The target, a DUF370 domain-containing protein from Bacillaceae: MYIHVGEDVMVRTDEIIAIIDRDTVQFSEEIQQFLKTKDKNLCNLAKGSYKSLVITTNELYLSPLASSTLKKRSKKYSNYENLL

The starting design, a 94-residue minibinder: GFNWHLIRRKDGELALAITDEDNPDEWTFFLITEENADNIDLFLPPDRGPGPESMRAAAREFKERYDEKEPLEFLDPDGRIVEVDENGNIRVLQ

Predicted starting complex, target first:
């Protein structure tokens, strides 16, 4: 299944690793360093400020769409509860 | 491309481990805490986690970076929960 993550870009939901809210991205040194070192894989789809970071197996997207919006479009559930 | 692991610490905290296939020895860990858990949505590709050697590498790096002494739990490629101990032994949890 594909979802739009901004502009004309569609991403397979089976390739999405995580979607991270903008505030968490901004306040995390680990995420900021990751984005810096992986700049060549970073696609900025926001014309102004972005609302979420979409991490896939291939690319990183700065999306103008809120993480809650993308989650609703994906119809996917988090798997981390299986570790509980 | 990127490979990933989902790691659970003994206290229940989760960490997302990501590595670049071009630099597979370089791991990035995103700690998922009570403060940020509502802002991180894990999707995790359903059928392709990396195999046992990659889990051992991530566990070794995580333990060194975060001074973790306890075994770590991983979601393996078959969707099972496994434990990786300090010696790299992997056992399936029931």
């Amino acid at each position: 299944m594909y979802i739009h993550v901004g502009e004309d870009v569609m991403v397979r939901t089976d390739e999405i690793i995580a979607i991270i809210d903008r505030d968490t991205v901004q306040f995390s040194e680990e995420i900021q360093q990751f984005l810096k070192t992986k700049d060549k894989n970073l696609c900025n789809l926001a014309k102004g400020s972005y609302k979420s970071l979409v991490i896939t197996t291939n690319e990183l997207y700065l999306s103008p769409l809120a993480s809650s919006t993308l989650k609703k479009r994906s119809k996917k559930y988090s798997n981390y509860e299986n570790l509980l | 491309g990127f490979n990933w692991h989902l790691i659970r610490r003994k206290d229940g905290e989760l960490a997302l481990a990501i590595t670049d296939e071009d630099n597979p020895d370089e791991w990035t860990f995103f700690l998922i805490t009570e403060e940020n858990a509502d802002n991180i949505d894990l999707f995790l590709p359903p059928d392709r986690g990396p195999g046992p050697e990659s889990m051992r590498a991530a566990a070794r790096e995580f333990k060194e970076r975060y001074d973790e002494k306890e075994p770590l739990e991983f979601l393996d490629p078959d969707g099972r929960i496994v434990e990786v101990d300090e010696n790299g032994n992997i056992r399936v949890l029931q």

The site combines a target strand, Ile17 to Asp21, that offers backbone hydrogen bonds with a hydrophobic surface including Ile31, Phe34 and Leu60. Target Tyr80 and Leu83 add a patch near the C-terminus. Every structure and binding outcome described here is computed, not measured.

## Trial 1: F2Y+F30Y

Q: What do two added hydroxyl groups do?

A: F2Y+F30Y is predicted to weaken binding greatly. On binder strand 1, Tyr2 keeps most of the old contacts. On strand 3, Phe30 lies against target Ile20, Glu30, Ile31, Phe34 and Ile55, whereas Tyr30 reaches only Thr24 and Ile31. A hydroxyl may suit this greasy surface poorly, though either mutation could be responsible.

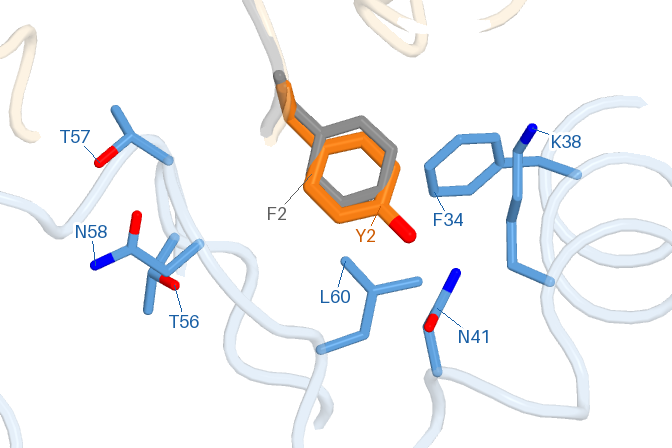
F2Y, with the old side chain gray, the new one orange and target residues, including Phe34 and Leu60, blue. These views use one predicted model apiece and draw its polar contacts as dashes; the text goes by what most predictions agree on, which may be fewer bonds.

## Trial 2: F2L+D20L

Q: Can leucine replace both a ring and an acid?

A: With F2L+D20L, predicted affinity decreases sharply. Binder Leu2 retains target Thr57 and Leu60 but loses Phe34, Lys38, Asn41 and Asn58. On strand 2, binder Leu20 still touches target Lys38 but cannot form aspartate's salt bridge.

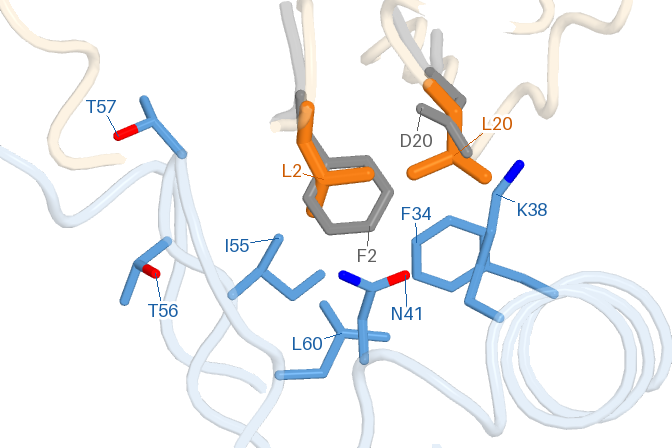
F2L+D20L beside target Phe34, Lys38 and Leu60.

## Trial 3: L16M+D41H

Q: How do substitutions on binder strands 2 and 4 fare?

A: L16M+D41H leaves predicted affinity about level and is not kept. Binder Met16 touches target Ile17, as leucine does. His41 keeps its backbone bond to target Ile19 and trades the Lys71 salt bridge for a hydrogen bond to Ser67, perhaps an even exchange.

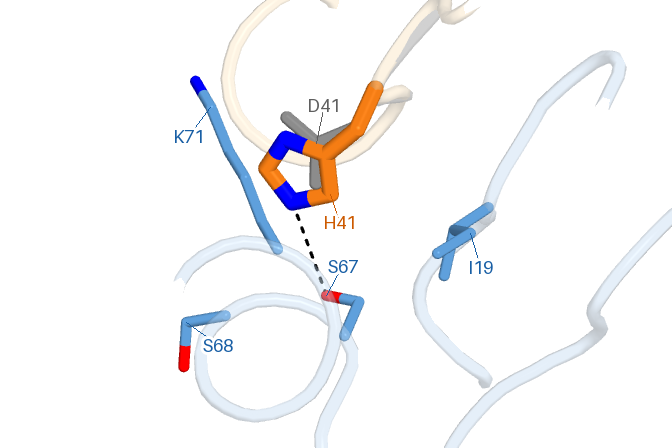
D41H beside target Ile19, Ser67 and Lys71.

## Trial 4: F2R

Q: Does a positive charge suit binder position 2?

A: F2R is predicted to destabilize the complex. Arginine hydrogen-bonds to the backbone of target Thr56 and Asn58, but gives up packing against Phe34 and sits near the like-charged Lys38. Those costs probably outweigh the new bonds.

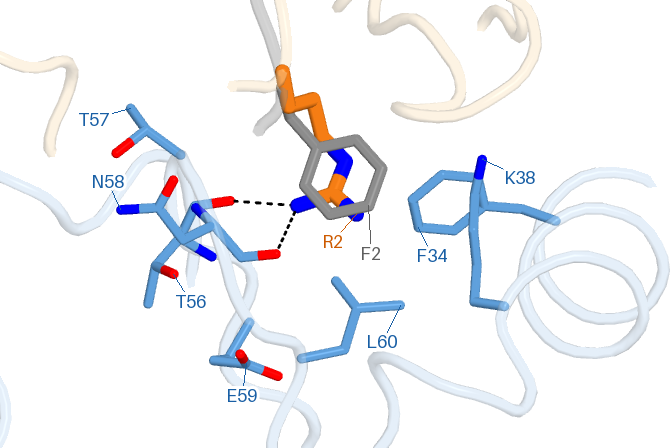
F2R beside target Phe34, Lys38 and Asn58.

## Trial 5: L14H+L44Y

Q: What if two leucines become polar rings?

A: L14H+L44Y is predicted to diminish binding. Binder position 14, on strand 2, loses its hold on target Tyr80 and Leu83. In a binder loop, Leu44's backbone bonds to target Ile16 and Ile17 give way to a glancing contact with Ile16.

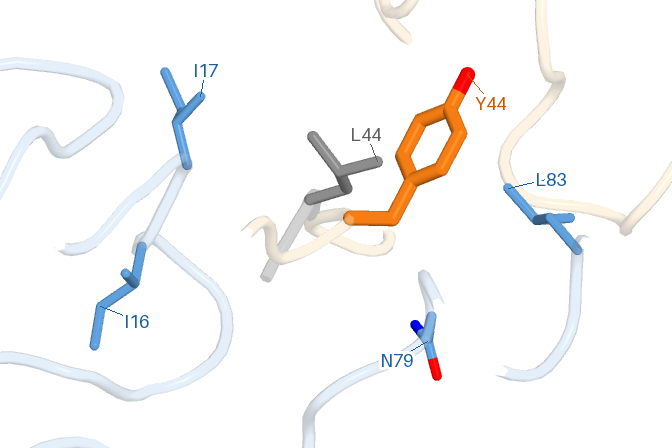
L44Y beside target Ile16 and Ile17.

## Trial 6: R8Y+F30Y

Q: How do tyrosines at binder positions 8 and 30 fare?

A: Predicted affinity decreases steeply with R8Y+F30Y. The mutations remove Arg8, which reaches from strand 1 to bond with target Leu83's backbone, and alter the broadly packed binder Phe30. The variant cannot be placed reliably, so its contacts are unknown.

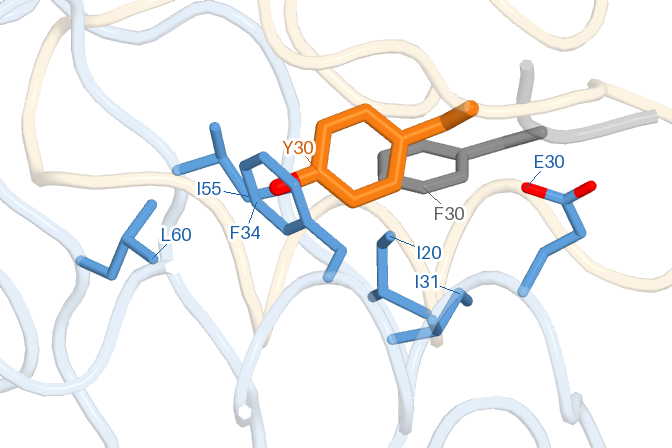
F30Y, laid onto the earlier design's pose, beside target Ile20, Ile31 and Phe34.

## Trial 7: F2Y+L14F

Q: What about larger side chains on binder strands 1 and 2?

A: F2Y+L14F is predicted to destabilize the complex severely. In the working design, Phe2 nestles against target Phe34 and Leu60, and binder Leu14 against target Tyr80 and Leu83. The variant's placement is too uncertain to explain the loss.

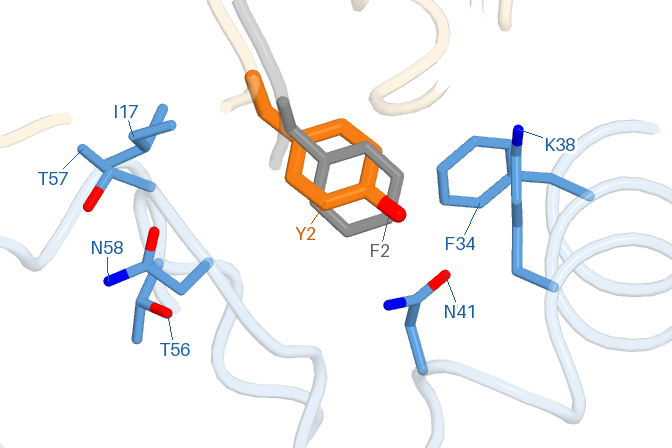
F2Y beside target Phe34, Lys38 and Thr57.

## Trial 8: I40V

Q: Does one methyl group on binder strand 4 matter?

A: I40V is predicted to strengthen binding and enters the working design. Valine keeps target Ile20 but releases Thr24. Binder Phe30 picks up that threonine while leaving target Phe34 and Ile55. The smaller side chain may let its neighbors settle more comfortably.

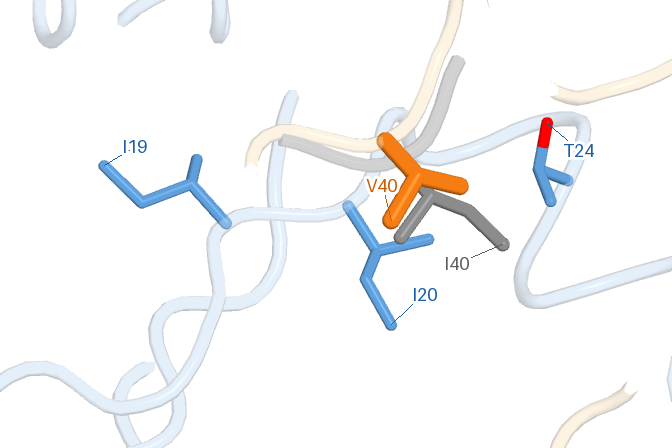
I40V beside target Ile19, Ile20 and Thr24.

## Trial 9: V40H+D76W

Q: How do rings fare on binder strands 4 and 5?

A: V40H+D76W is predicted to weaken binding. Like the residues they replace, His40 touches target Ile20 and Trp76 only grazes target Leu83. Binder Pro46 loses target Asp14. Polar histidine may be a poorer partner for isoleucine, but its effect is not isolated.

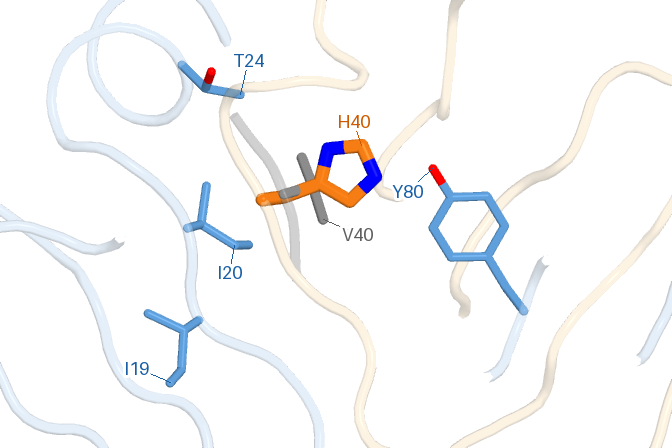
V40H beside target Ile20 and Thr24.

## Trial 10: L6G+Y66H

Q: What follows from shrinking side chains on binder strand 1 and the helix?

A: Predicted affinity decreases with L6G+Y66H. Binder His66 loses tyrosine's hydrogen bond to target Glu30. Position 6 has no lasting target contact before or after, though flexible glycine could loosen its strand.

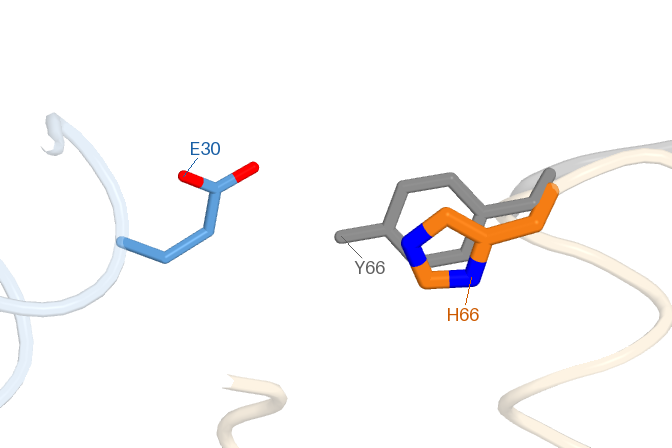
Y66H beside target Glu30.

## Trial 11: W4L+L14F

Q: What if binder strand 1 loses a ring and strand 2 gains one?

A: W4L+L14F is predicted to diminish binding greatly. Leu4 still meets target Ile17, while position 14 shifts from target Leu84 to Tyr80 and Leu83. Binder Leu16 and Ile18 lose target Ile17 and Ile55, respectively, suggesting disturbed packing across the sheet.

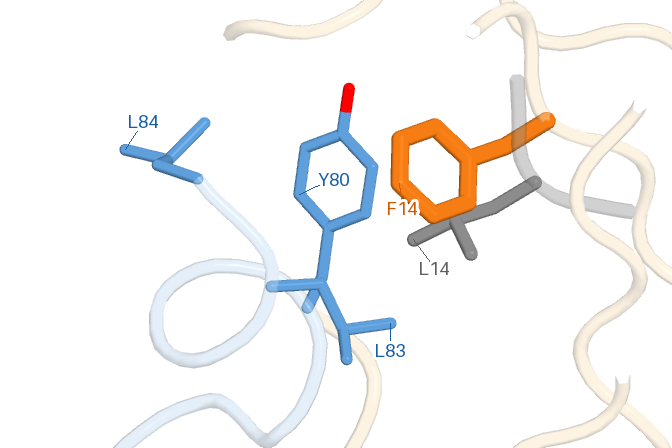
L14F beside target Tyr80, Leu83 and Leu84.

## Trial 12: D76E

Q: Does a longer acid on binder strand 5 matter?

A: D76E leaves predicted binding essentially unchanged and is set aside. Either acid only brushes target Leu83.

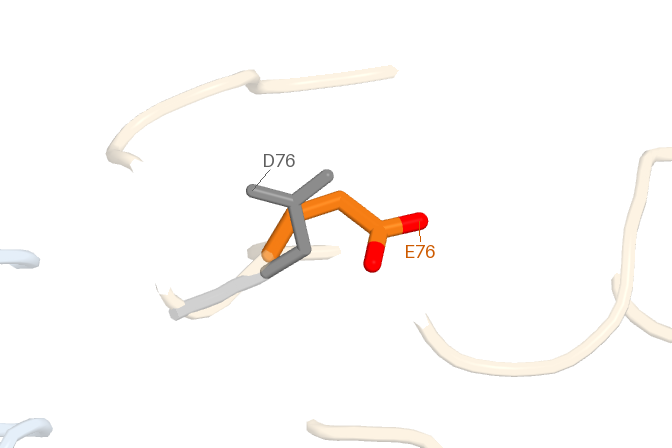
D76E, with no target residue close enough to draw.

## Trial 13: N39K+F43V

Q: What about the loops flanking binder strand 4?

A: N39K+F43V is predicted to stabilize the complex, and both mutations carry forward. Lys39 preserves the backbone bond to target Asp21. Val43 sheds the ring's contacts with target Ile19, Ser74 and Lys76, but its backbone now pairs with Asn79 and Tyr80 as well as Ile17. Binder Asp41 swaps its salt bridge with target Lys71 for a hydrogen bond to Ser74. The added backbone pairing may explain the gain, although neither mutation is tested alone.

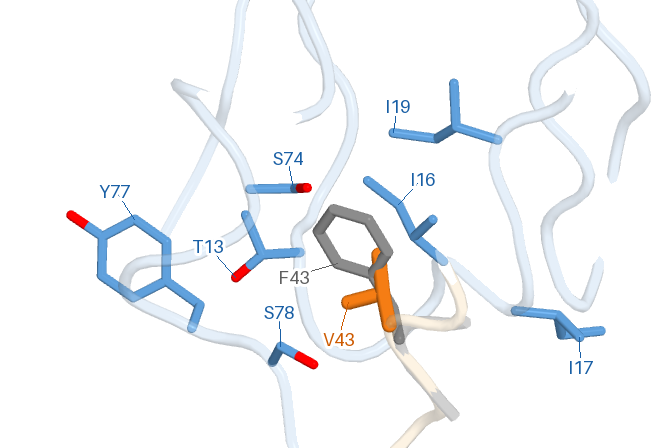
F43V beside target Ile16, Ile17 and Ser74.

## Trial 14: L42M

Q: Can methionine stand in for leucine on binder strand 4?

A: L42M is predicted to weaken binding. Both residues rest against target Tyr80 and bond through their backbone to Ser78, so the contacts do not explain the difference.

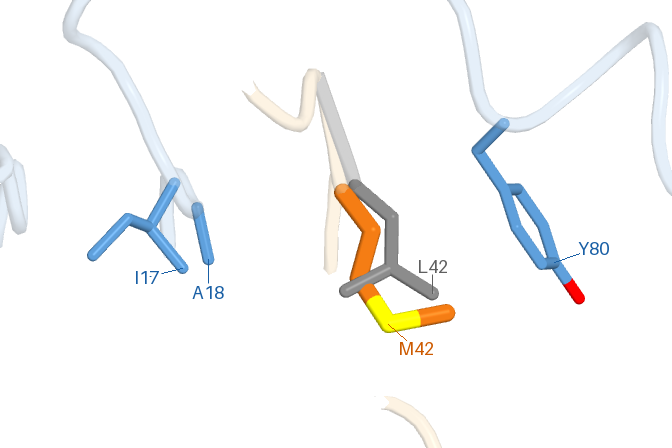
L42M beside target Ile17, Ala18 and Tyr80.

## Trial 15: D41I

Q: Does binder position 41 need its charge?

A: Predicted affinity holds about steady with D41I, so the working design stands. Isoleucine keeps the backbone bond to target Ile19 and loses the hydrogen bond to Ser74. New packing against target Ile19 and Ser67 may compensate.

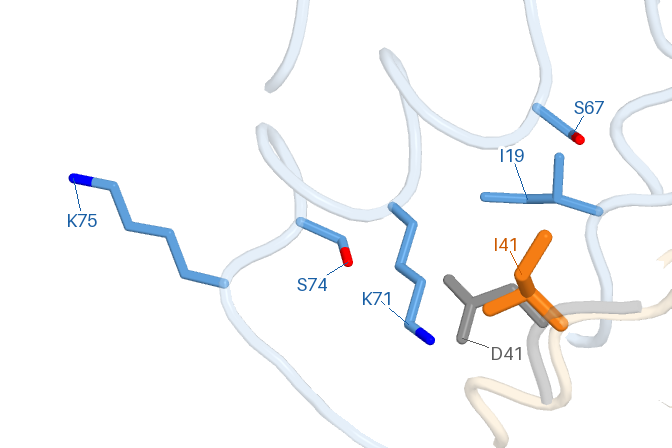
D41I beside target Ile19, Ser67 and Ser74.

## Trial 16: D11S

Q: What does removing an acid from a binder loop do?

A: D11S makes no appreciable difference to predicted binding and is dropped. Neither residue consistently touches the target.

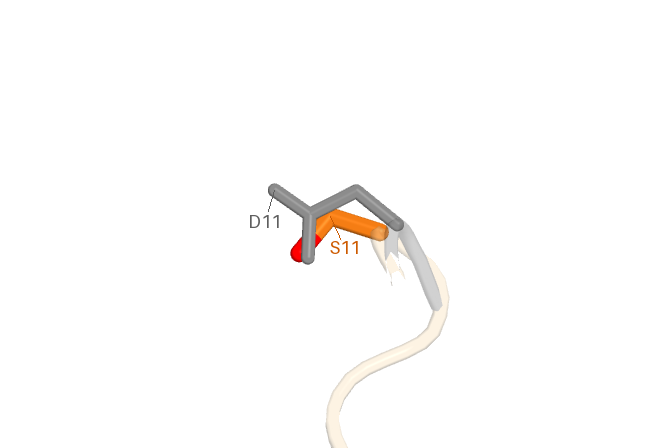
D11S, with no target residue near enough to show.

## Trial 17: F30L+D41I

Q: How do branched hydrophobic residues on binder strands 3 and 4 fare together?

A: F30L+D41I is predicted to boost binding, and both are kept. Leu30 retains target Ile20, Thr24 and Ile31 while releasing Ser28. Binder Ile41 again meets target Ile19, Ser67 and Lys71. Since D41I alone is neutral, the gain probably comes from leucine's fit or from the combination.

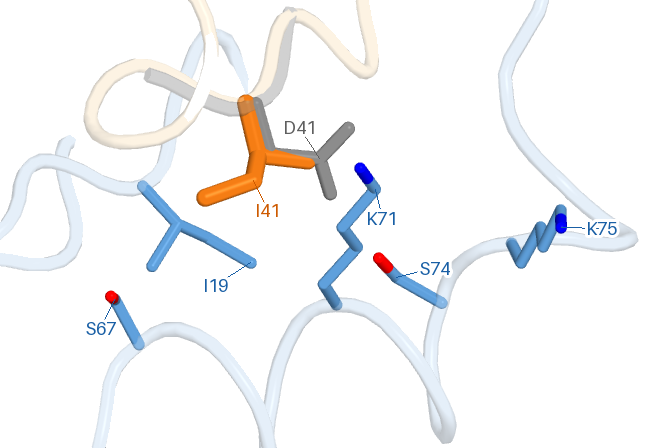
D41I beside target Ile19, Ser67 and Lys71.

## What the target wants

The best design carries F30L+N39K+I40V+D41I+F43V, and its predicted affinity increases greatly over the start: GFNWHLIRRKDGELALAITDEDNPDEWTFLLITEENADKVILVLPPDRGPGPESMRAAAREFKERYDEKEPLEFLDPDGRIVEVDENGNIRVLQ

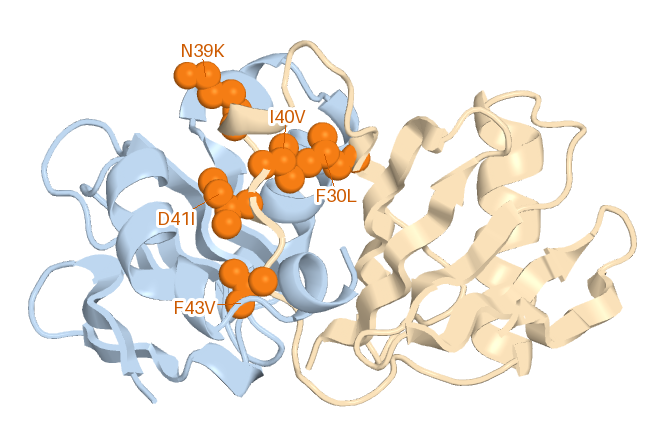
The final complex, with the target pale blue, the binder pale orange and side chains that differ from the start as orange spheres.

The predictions favor backbone pairing between binder residues 39 to 44 and target Ile16 to Asp21. Compact, branched side chains suit this stretch: Val40, Leu42 and, alongside Lys39, Val43. Position 41 tolerates aspartate, histidine or isoleucine, each keeping the backbone bond.

They also favor hydrophobic coverage: binder Phe2 against target Phe34 and Leu60, binder Leu30 against target Ile20 and Ile31, binder Trp4 and Leu16 over target Ile17, and binder Leu14 by target Tyr80. At the polar margins, the best design retains Asp20 for target Lys38 and Tyr66 for target Glu30.

The predictions argue against arginine at binder position 2 and methionine at 42. Tyrosine at 2 or 30 and rings at 14 also look unfavorable, though that evidence comes only from paired mutations.